User: The target is the Co2+/Mg2+ efflux protein ApaG from Bacteroidota: MITAITEGIKISVESHYKSEYSRIDGSTYYFDYRISIENRNPFTVQLMRRDWFIYDSLDAPKYVSGEGVVGQQPILEPGEIYTYSSGCELSSEIGYMTGHYTFQVTASGKEFPVMIPRFELILPAKLN

The starting design is a 65-residue minibinder: NELEDYLEKLAKLRVTLEEAEELKKEAKRKLKEHGLENQYTVIIKKDEDDDDDDDKPYRVIAIQI

Predicted starting complex, target first:
């Protein structure tokens, strides 16, 4: 589990290789990830957008930008935790993801970036 | 809306592996038509049901990255 805190927003990430979804078509490696977001600020925020950088050791890097996460723009009151899961497919056994979320302070409309810590997308056999 | 309905129905459809491979190709094409091919990964998931009578254990799921 990898954790970072930006502007009072705590991001925690766990990722796992999912062999049951990998290589069914003979060429892909699927990883899921679970992200927990905790608002440690005394004010309410809303997750507006996500920006991903995806490194794949056998392919060109990919950039993904979009509104929200998994079809939602969650609003987090002080102390609230939001958790979601998703996934990423690589053409290799080794890569990583990193990026940021854009959050908005609901009362003021001010936006600020929140870093997503780099997490590895590596098959367990490549780890000790 | 129309793409969202398509993807939702696709995720509920149980199919054979051969059908899943074709549906995966079709889903990727539809995502590309809507400019969303880089926003999703499309996987084939086998249901973990141990019933040997199940001839259609696969689903095709689009997952937003």
């Amino acid at each position: 589990m990898i954790t970072a805190i930006t502007e009072g927003i705590k991001i925690s990430v766990e990722s796992h290789y999912k062999s049951e979804y990998s290589r069914i078509d003979g060429s892909t490696y699927y990883f899921d990830y679970r992200i927990s977001i905790e608002n440690r600020n005394p004010f309410t925020v809303q997750l507006m957008r996500r920006d991903w950088f995806i490194y794949d050791s056998l392919d060109a890097p990919k950039y993904v930008s979009g509104e929200g996460v998994v079809g939602q723009q969650p609003i987090l009151e002080p102390g609230e935790i939001y958790t979601y899961s998703s996934g990423c497919e690589l053409s290799s056994e080794i890569g990583y993801m990193t990026g940021h979320y854009t959050f908005q302070v609901t009362a003021s409309g001010k936006e600020f970036p929140v870093m997503i810590p780099r997490f590895e997308l590596i098959l367990p056999a490549k780890l000790n | 809306n129309e793409l969202e309905d398509y993807l939702e129905k696709l995720a509920k459809l149980r199919v054979t592996l051969e059908e899943a491979e074709e549906l995966k190709k079709e889903a990727k094409r539809k995502l590309k038509e809507h400019g969303l091919e880089n926003q999703y990964t499309v996987i084939i998931k086998k249901d973990e049901d141990d019933d040997d009578d199940d001839d259609k254990p696969y689903r095709v799921i689009a997952i937003q990255i």

Where does it sit?

Advisor: It lies against the target's strands, around Tyr30, Arg50, Val64 and Ser86 through Glu89, and reaches loops carrying Tyr21, Ile24, Asp25, Val70 and Gly71. The binder's two strands supply isoleucines, its second helix pairs Lys24 with target Asp25, and its C-terminal backbone hydrogen-bonds to target Ser86 and Arg50. All structures and binding effects here are inferred by computation, not measured.

User: What does Leu17Arg do?

Advisor: Binder Leu17, in the second helix, only grazes target Ile24. The edit is predicted to leave binding about the same. Arginine finds no lasting partner, which suggests a peripheral position. Elsewhere, binder Lys28 gains a salt bridge to target Glu89, and binder Thr41 meets target Tyr30. The starting design remains the running best.

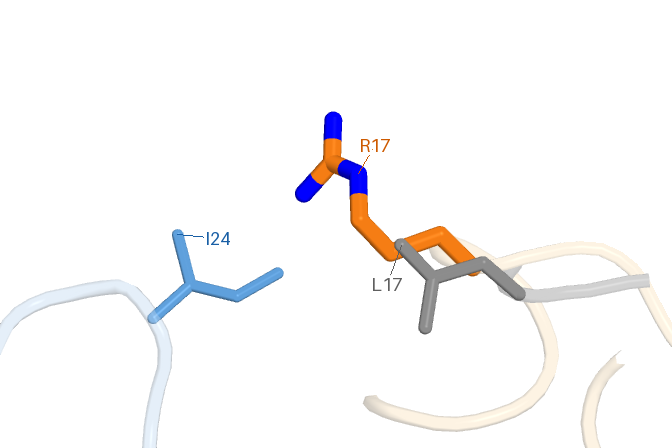
Leu17Arg is shown with the old side chain in gray, the new one in orange and target Ile24 in blue. The close-ups each come from a single predicted structure, whose polar contacts are dashed; only those that persist from model to model count as bonds in the text.

User: What about Ile65Glu?

Advisor: Ile65 ends the binder, resting against target Val64 while its backbone hydrogen-bonds to target Arg50. This candidate is predicted to bind far more weakly and is dropped. No reliable pose emerges, so its contacts are unknown. A charged side chain probably suits this largely nonpolar patch poorly.

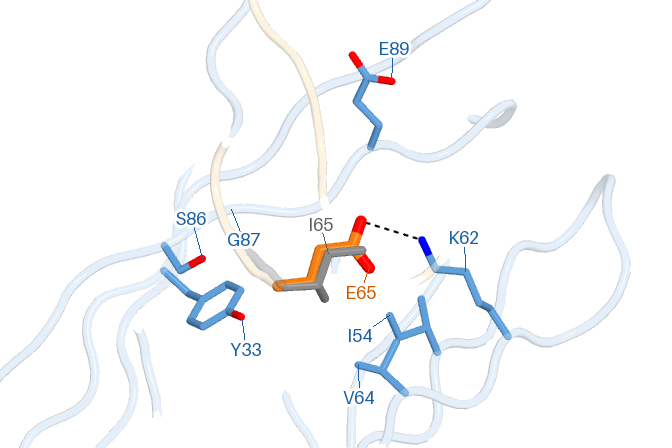
Ile65Glu is shown with target residues including Tyr33, Ile54 and Val64.

User: And Lys45Ile?

Advisor: Lys45, on the binder's first strand, lies against target Tyr21. The edit is expected to help, and this candidate becomes the running best. Isoleucine keeps that contact, while binder Ile43, Ile44 and Tyr58 gain contacts with target Glu89, Asp25 and Ile24, respectively. Beta-branched side chains favor strands, so isoleucine may steady this segment while giving the aromatic ring a nonpolar partner.

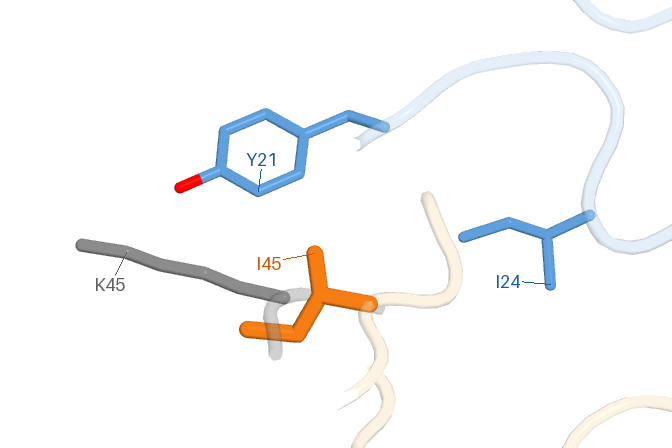
Lys45Ile appears beside target Tyr21 and Ile24.

User: How does Lys24Leu fare?

Advisor: In the running best, binder Lys24 leans on target Asp25 and forms salt bridges with it and target Glu89. Leucine is predicted to diminish binding greatly, so lysine stays. The new side chain merely brushes target Arg23. Binder Thr41 gains contacts, but Ile43 and Ile44 lose some. The likely cost is removing a positive charge between acidic target residues.

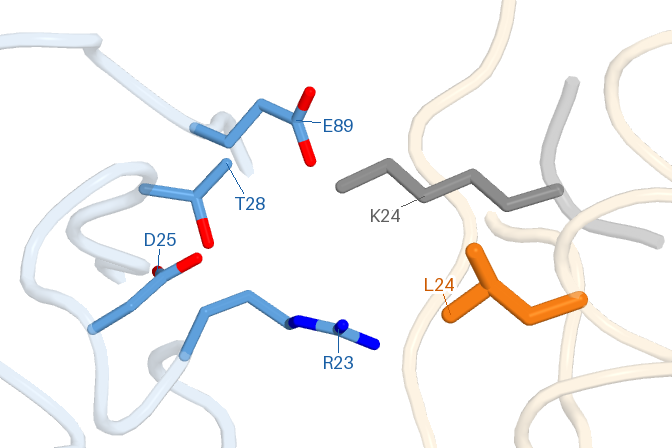
Lys24Leu is drawn with target Arg23, Asp25, Thr28 and Glu89.

User: What happens with Gln64Glu?

Advisor: Gln64, on the binder's second strand, rests on target Arg50 and hydrogen-bonds to the backbone of target Val70 and Gly71, while its own backbone bonds to target Ser86. The edit is predicted to be harmless, without a gain, and is not kept. Glutamate loses only the Gly71 bond, a loss that attraction to Arg50 may offset.

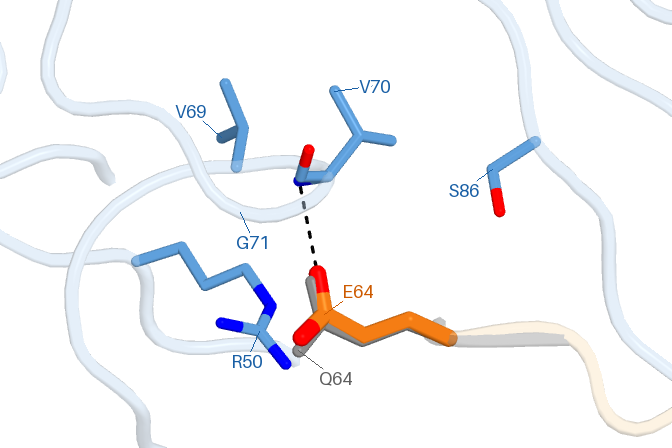
Gln64Glu is shown among target Arg50, Val70, Gly71 and Ser86.

User: What about Leu31Ala?

Advisor: Leu31, in the binder's second helix, has no lasting contact with the target. The candidate is predicted to bind more weakly and is set aside. Alanine makes no contact either, but binder Ile43, Ile44 and Ile65 lose touch with target Glu89, Asp25 and Val64, respectively. The effect seems indirect, perhaps a packing shift in this particular design.

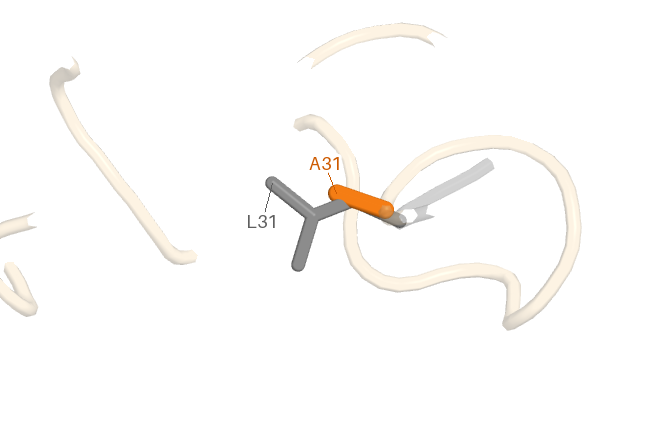
Leu31Ala is shown with no target residue near enough to draw.

User: And Ile43Met?

Advisor: Ile43, on the binder's first strand, touches target Tyr30 and Glu89. Methionine is expected to hurt, so isoleucine stays. It keeps Tyr30 and trades Glu89 for target Tyr21. Binder Thr41 gains a hydrogen bond to Glu89, but binder Lys24 loses its salt bridge there and binder Ile63 leaves Tyr30. The longer, more flexible chain may unsettle its neighbors.

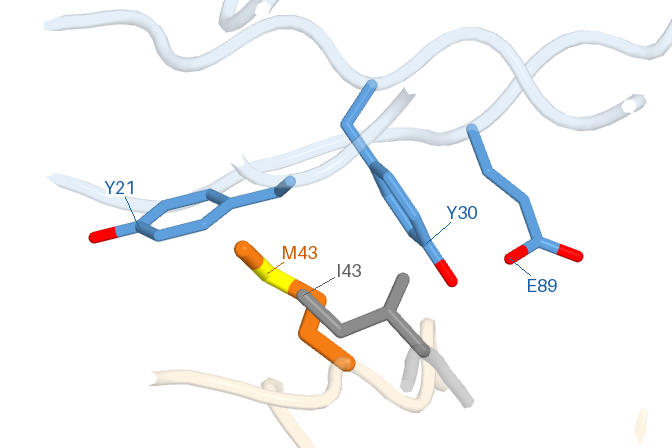
Ile43Met appears with target Tyr21, Tyr30 and Glu89.

User: What does Glu21Tyr do?

Advisor: Glu21, in the binder's second helix, sits against target Asp25. The edit is predicted to be harmful and is dropped. Tyrosine keeps that contact and adds a hydrogen bond to the backbone of target Ile24, so the contacts do not explain the result.

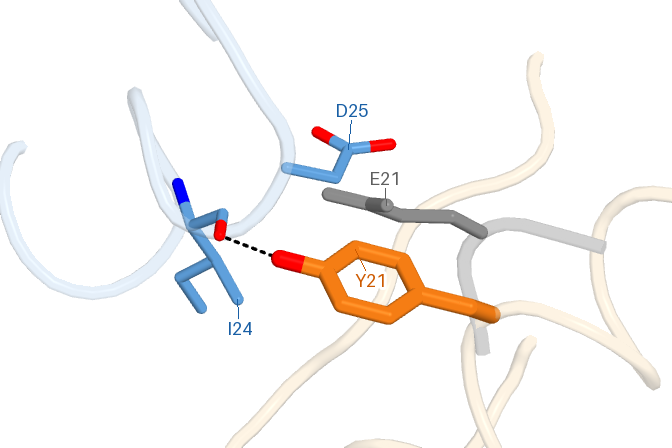
Glu21Tyr is drawn beside target Ile24 and Asp25.

User: What about Asp50Pro together with Gln64Leu?

Advisor: Binder Asp50 is in a loop with no steady partner on the target, while binder Gln64 engages target Arg50, Val70, Gly71 and Ser86. The pair is predicted to boost binding, and both edits enter the running best. Leucine gives up the side-chain hydrogen bonds, nestles against Arg50 and Val70, and retains the backbone bond to Ser86. Binder Thr41 also meets target Cys88. Proline stays off the target. Nonpolar packing or a stiffer loop could be responsible, and neither edit can be credited alone.

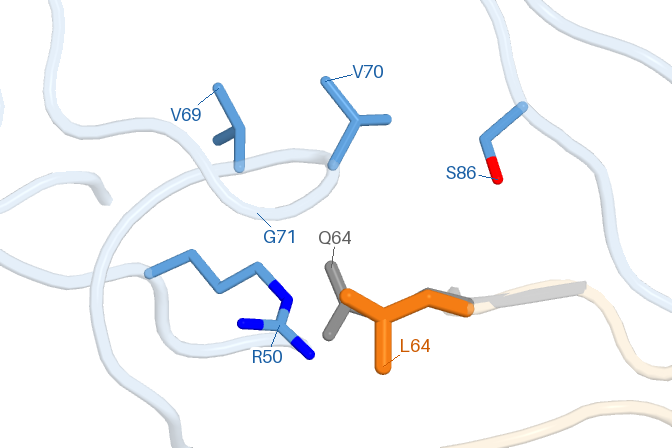
Gln64Leu is shown with target Arg50, Val70, Gly71 and Ser86.

User: How does Ile63Thr fare?

Advisor: Ile63, on the binder's second strand, lies against target Tyr30 and Ser86. Much weaker binding is predicted, and the edit is discarded. Threonine retains only Ser86, and binder Thr41 loses target Cys88. The smaller, polar side chain probably cannot cover the Tyr30 ring.

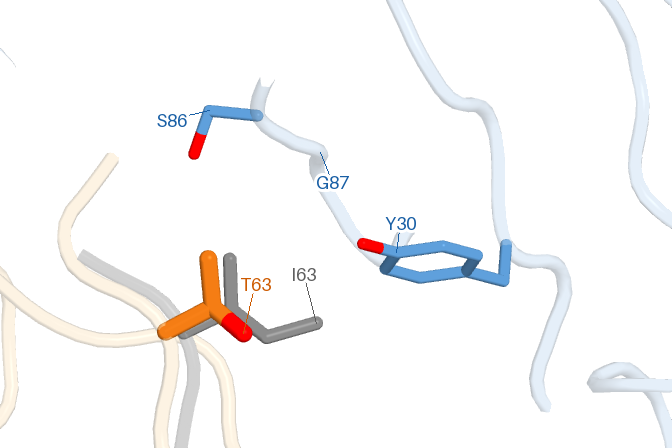
Ile63Thr appears with target Tyr30, Ser86 and Gly87.

User: And Ile44Glu with Ile65Val?

Advisor: Ile44, on the binder's first strand, touches target Ile24 and Asp25. Binder Ile65 now touches target Ile54 and Val64, alongside its backbone bond to Arg50. Together the edits are expected to hurt badly, and neither is kept. Glutamate only skims target Tyr21, and valine retains just the backbone bond. Binder Lys24 also parts from Asp25. Repulsion from Asp25 and valine's shorter reach are both plausible causes, but they cannot be separated here.

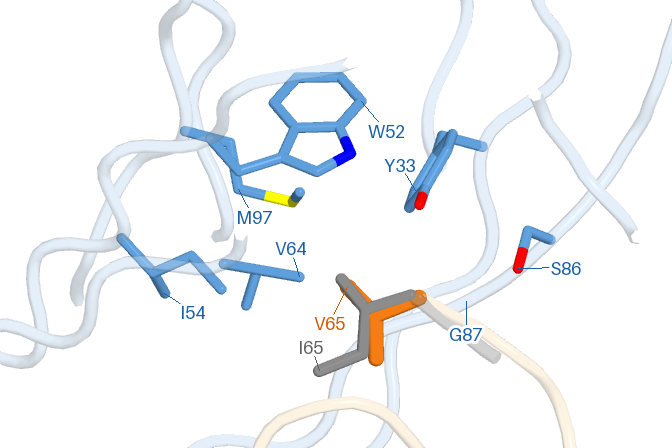
Ile65Val is drawn with target residues including Trp52, Ile54 and Val64.

User: What happens with Glu21Lys?

Advisor: Binder Glu21 still rests against target Asp25. This candidate is predicted to bind more tightly and becomes the running best. Lysine keeps the contact without a salt bridge appearing, while binder Tyr58 leaves target Ile24. A positive charge near Asp25 probably matters, since removing the negative charge with tyrosine brings no predicted benefit.

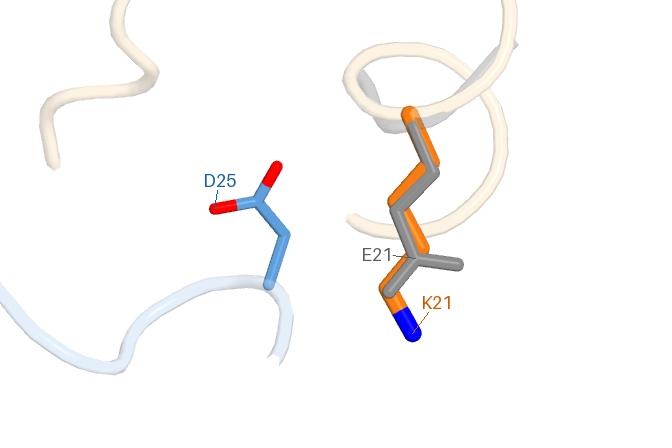
Glu21Lys is shown next to target Asp25.

User: What about Leu64Lys?

Advisor: Binder Leu64 lies against target Arg50 and Val70, with its backbone bonded to Ser86. Lysine is predicted to diminish binding sharply, so leucine stays. There is no trustworthy pose to read contacts from. Repulsion from Arg50 is a reasonable inference, given that glutamine, glutamate and leucine are all accommodated here.

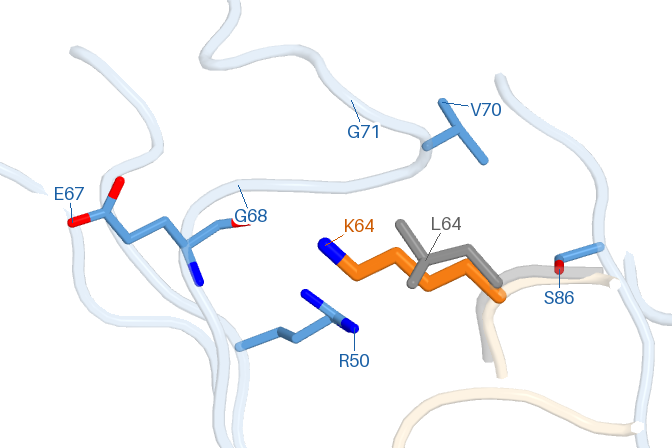
Leu64Lys is laid onto the earlier design's pose, near target Arg50, Val70 and Ser86.

User: And Glu26Gln?

Advisor: Glu26, in the binder's second helix, makes no persistent target contact. Predicted binding is essentially unchanged, and the running best stands. Glutamine also stays clear of the target, so this charge probably matters little.

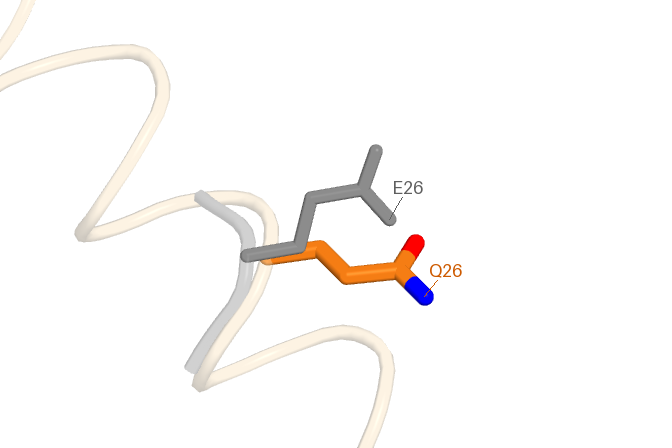
Glu26Gln appears with no target residue within drawing range.

User: What does Glu18Ala do?

Advisor: Binder Glu18, in the same helix, has no regular partner on the target. The edit is expected neither to help nor to hurt, and is not adopted. Alanine finds no partner either and, being well suited to helices, likely preserves the local structure.

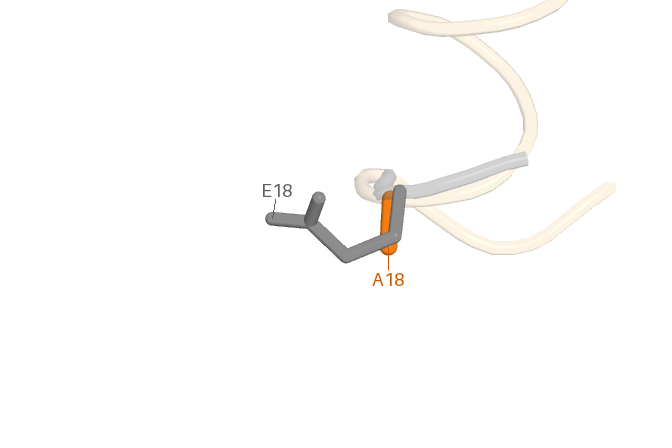
Glu18Ala is shown without target residues, as none is close enough.

User: What about Leu31Ala with Asp54Pro?

Advisor: Neither binder Leu31 nor Asp54, in a binder loop, holds on to the target. The pair is predicted to be harmless but no improvement, so it is not carried forward. Both replacements remain off the interface. Leu31Ala alone is predicted to hurt an earlier design, so either the proline or the edits kept since may change its effect.

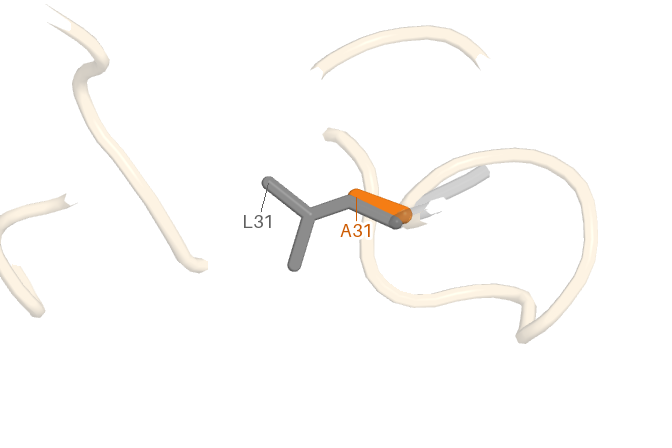
Leu31Ala is drawn with no target residue nearby.

User: And Leu31Ala with Ile61Val?

Advisor: Like Leu31, Ile61 on the binder's second strand lacks a stable target contact. This candidate is predicted to bind about as tightly as the running best, which stays. Neither new residue engages the target. Tolerance of Leu31Ala with different partners suggests that its cost depends on the surrounding design, though the contacts do not show how.

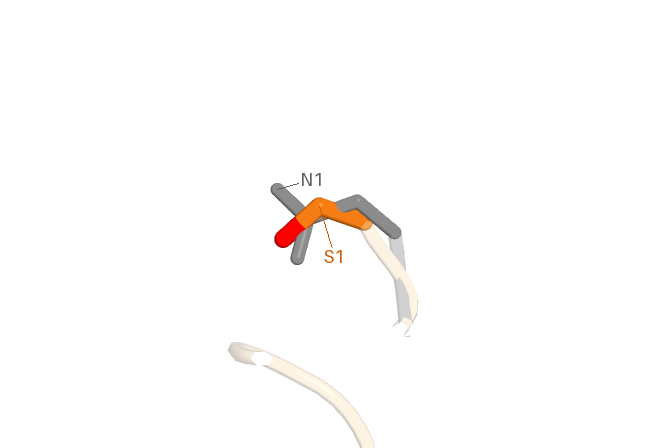
Leu31Ala appears with the target too distant to draw.

User: How does Asn1Ser fare?

Advisor: Asn1, at the binder's N-terminus, has no sustained contact with the target. No real change in binding is predicted, and asparagine stays. Serine is equally unengaged, as might be expected for a chain end outside the interface.

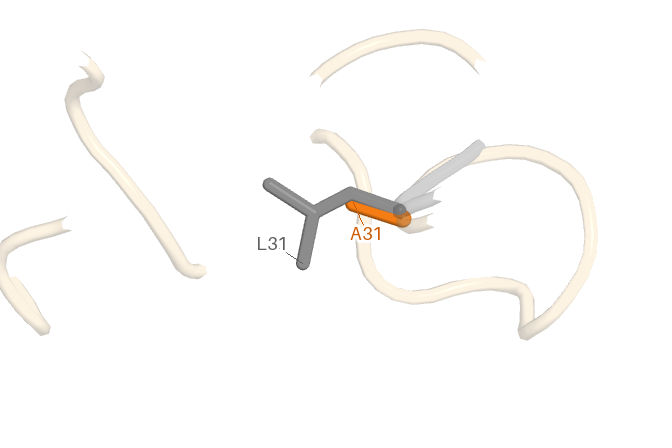
Asn1Ser is shown with no target residue close enough to include.

User: What happens with Thr41Tyr?

Advisor: Thr41, on the binder's first strand, touches target Cys88 and hydrogen-bonds to the backbone of target Glu89. The edit is predicted to be very harmful and is dropped. Tyrosine touches both residues but loses the hydrogen bond. Although binder Tyr58 and Ile63 gain contacts, binder Lys24 loses its packing against target Asp25 and its salt bridge to Glu89. The bulky ring may crowd a spot that threonine fits closely.

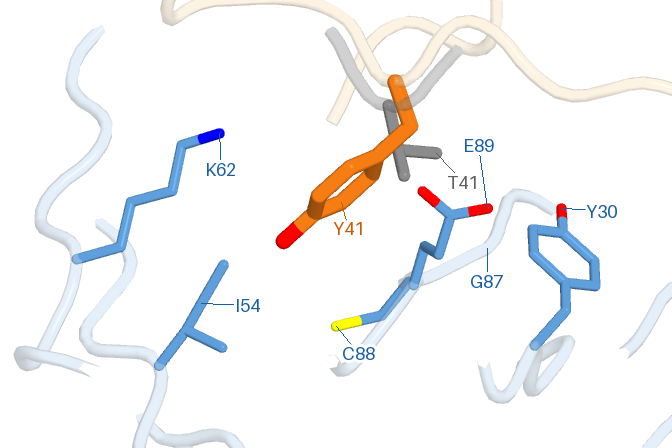
Thr41Tyr is drawn with target residues including Tyr30, Cys88 and Glu89.

User: Which design comes out best overall?

Advisor: The one carrying Glu21Lys, Lys45Ile, Asp50Pro and Gln64Leu: NELEDYLEKLAKLRVTLEEAKELKKEAKRKLKEHGLENQYTVIIIKDEDPDDDDDKPYRVIAILI

It is predicted to bind far more tightly than the start, and its interface is modelled with confidence.

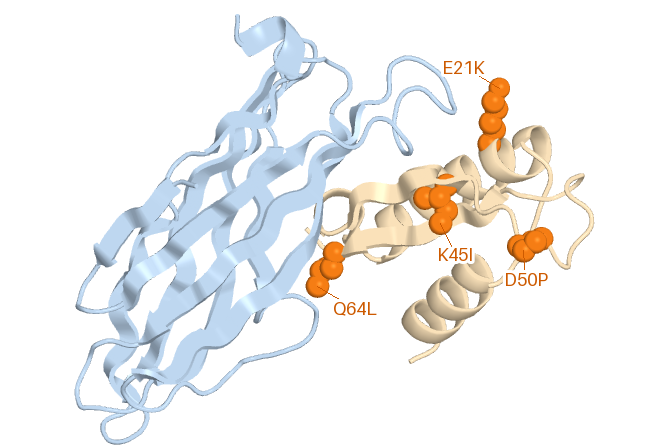
The whole complex shows the target in pale blue and the binder in pale orange, with side chains that differ from the start as orange spheres.

User: What does this target want from a binder?

Advisor: The predictions favor nonpolar side chains along the binder's strands and tip. Isoleucines at 43, 44, 45 and 63 cover target Tyr21, Ile24 and Tyr30, and Ile65 reaches target Ile54. Leucine at 64 fits against target Arg50 and Val70, though its predicted gain comes only in company with Asp50Pro.

They also favor positive charge toward the target's acidic patch, with binder Lys24 bridging target Asp25 and Glu89, and binder Lys21 beside Asp25. Hydrogen bonds complete the interface: binder Gln39 to target Arg50 and Ser65, the small binder Thr41 to the Glu89 backbone, and the binder's C-terminal backbone to target Ser86 and Arg50.

The predictions argue against leucine at binder position 24, lysine at 64, glutamate at 65, threonine at 63, methionine at 43, tyrosine at 21 or 41, and Ile44Glu combined with Ile65Val. Edits away from the interface mostly leave predicted binding unchanged, although shrinking Leu31 can carry a cost.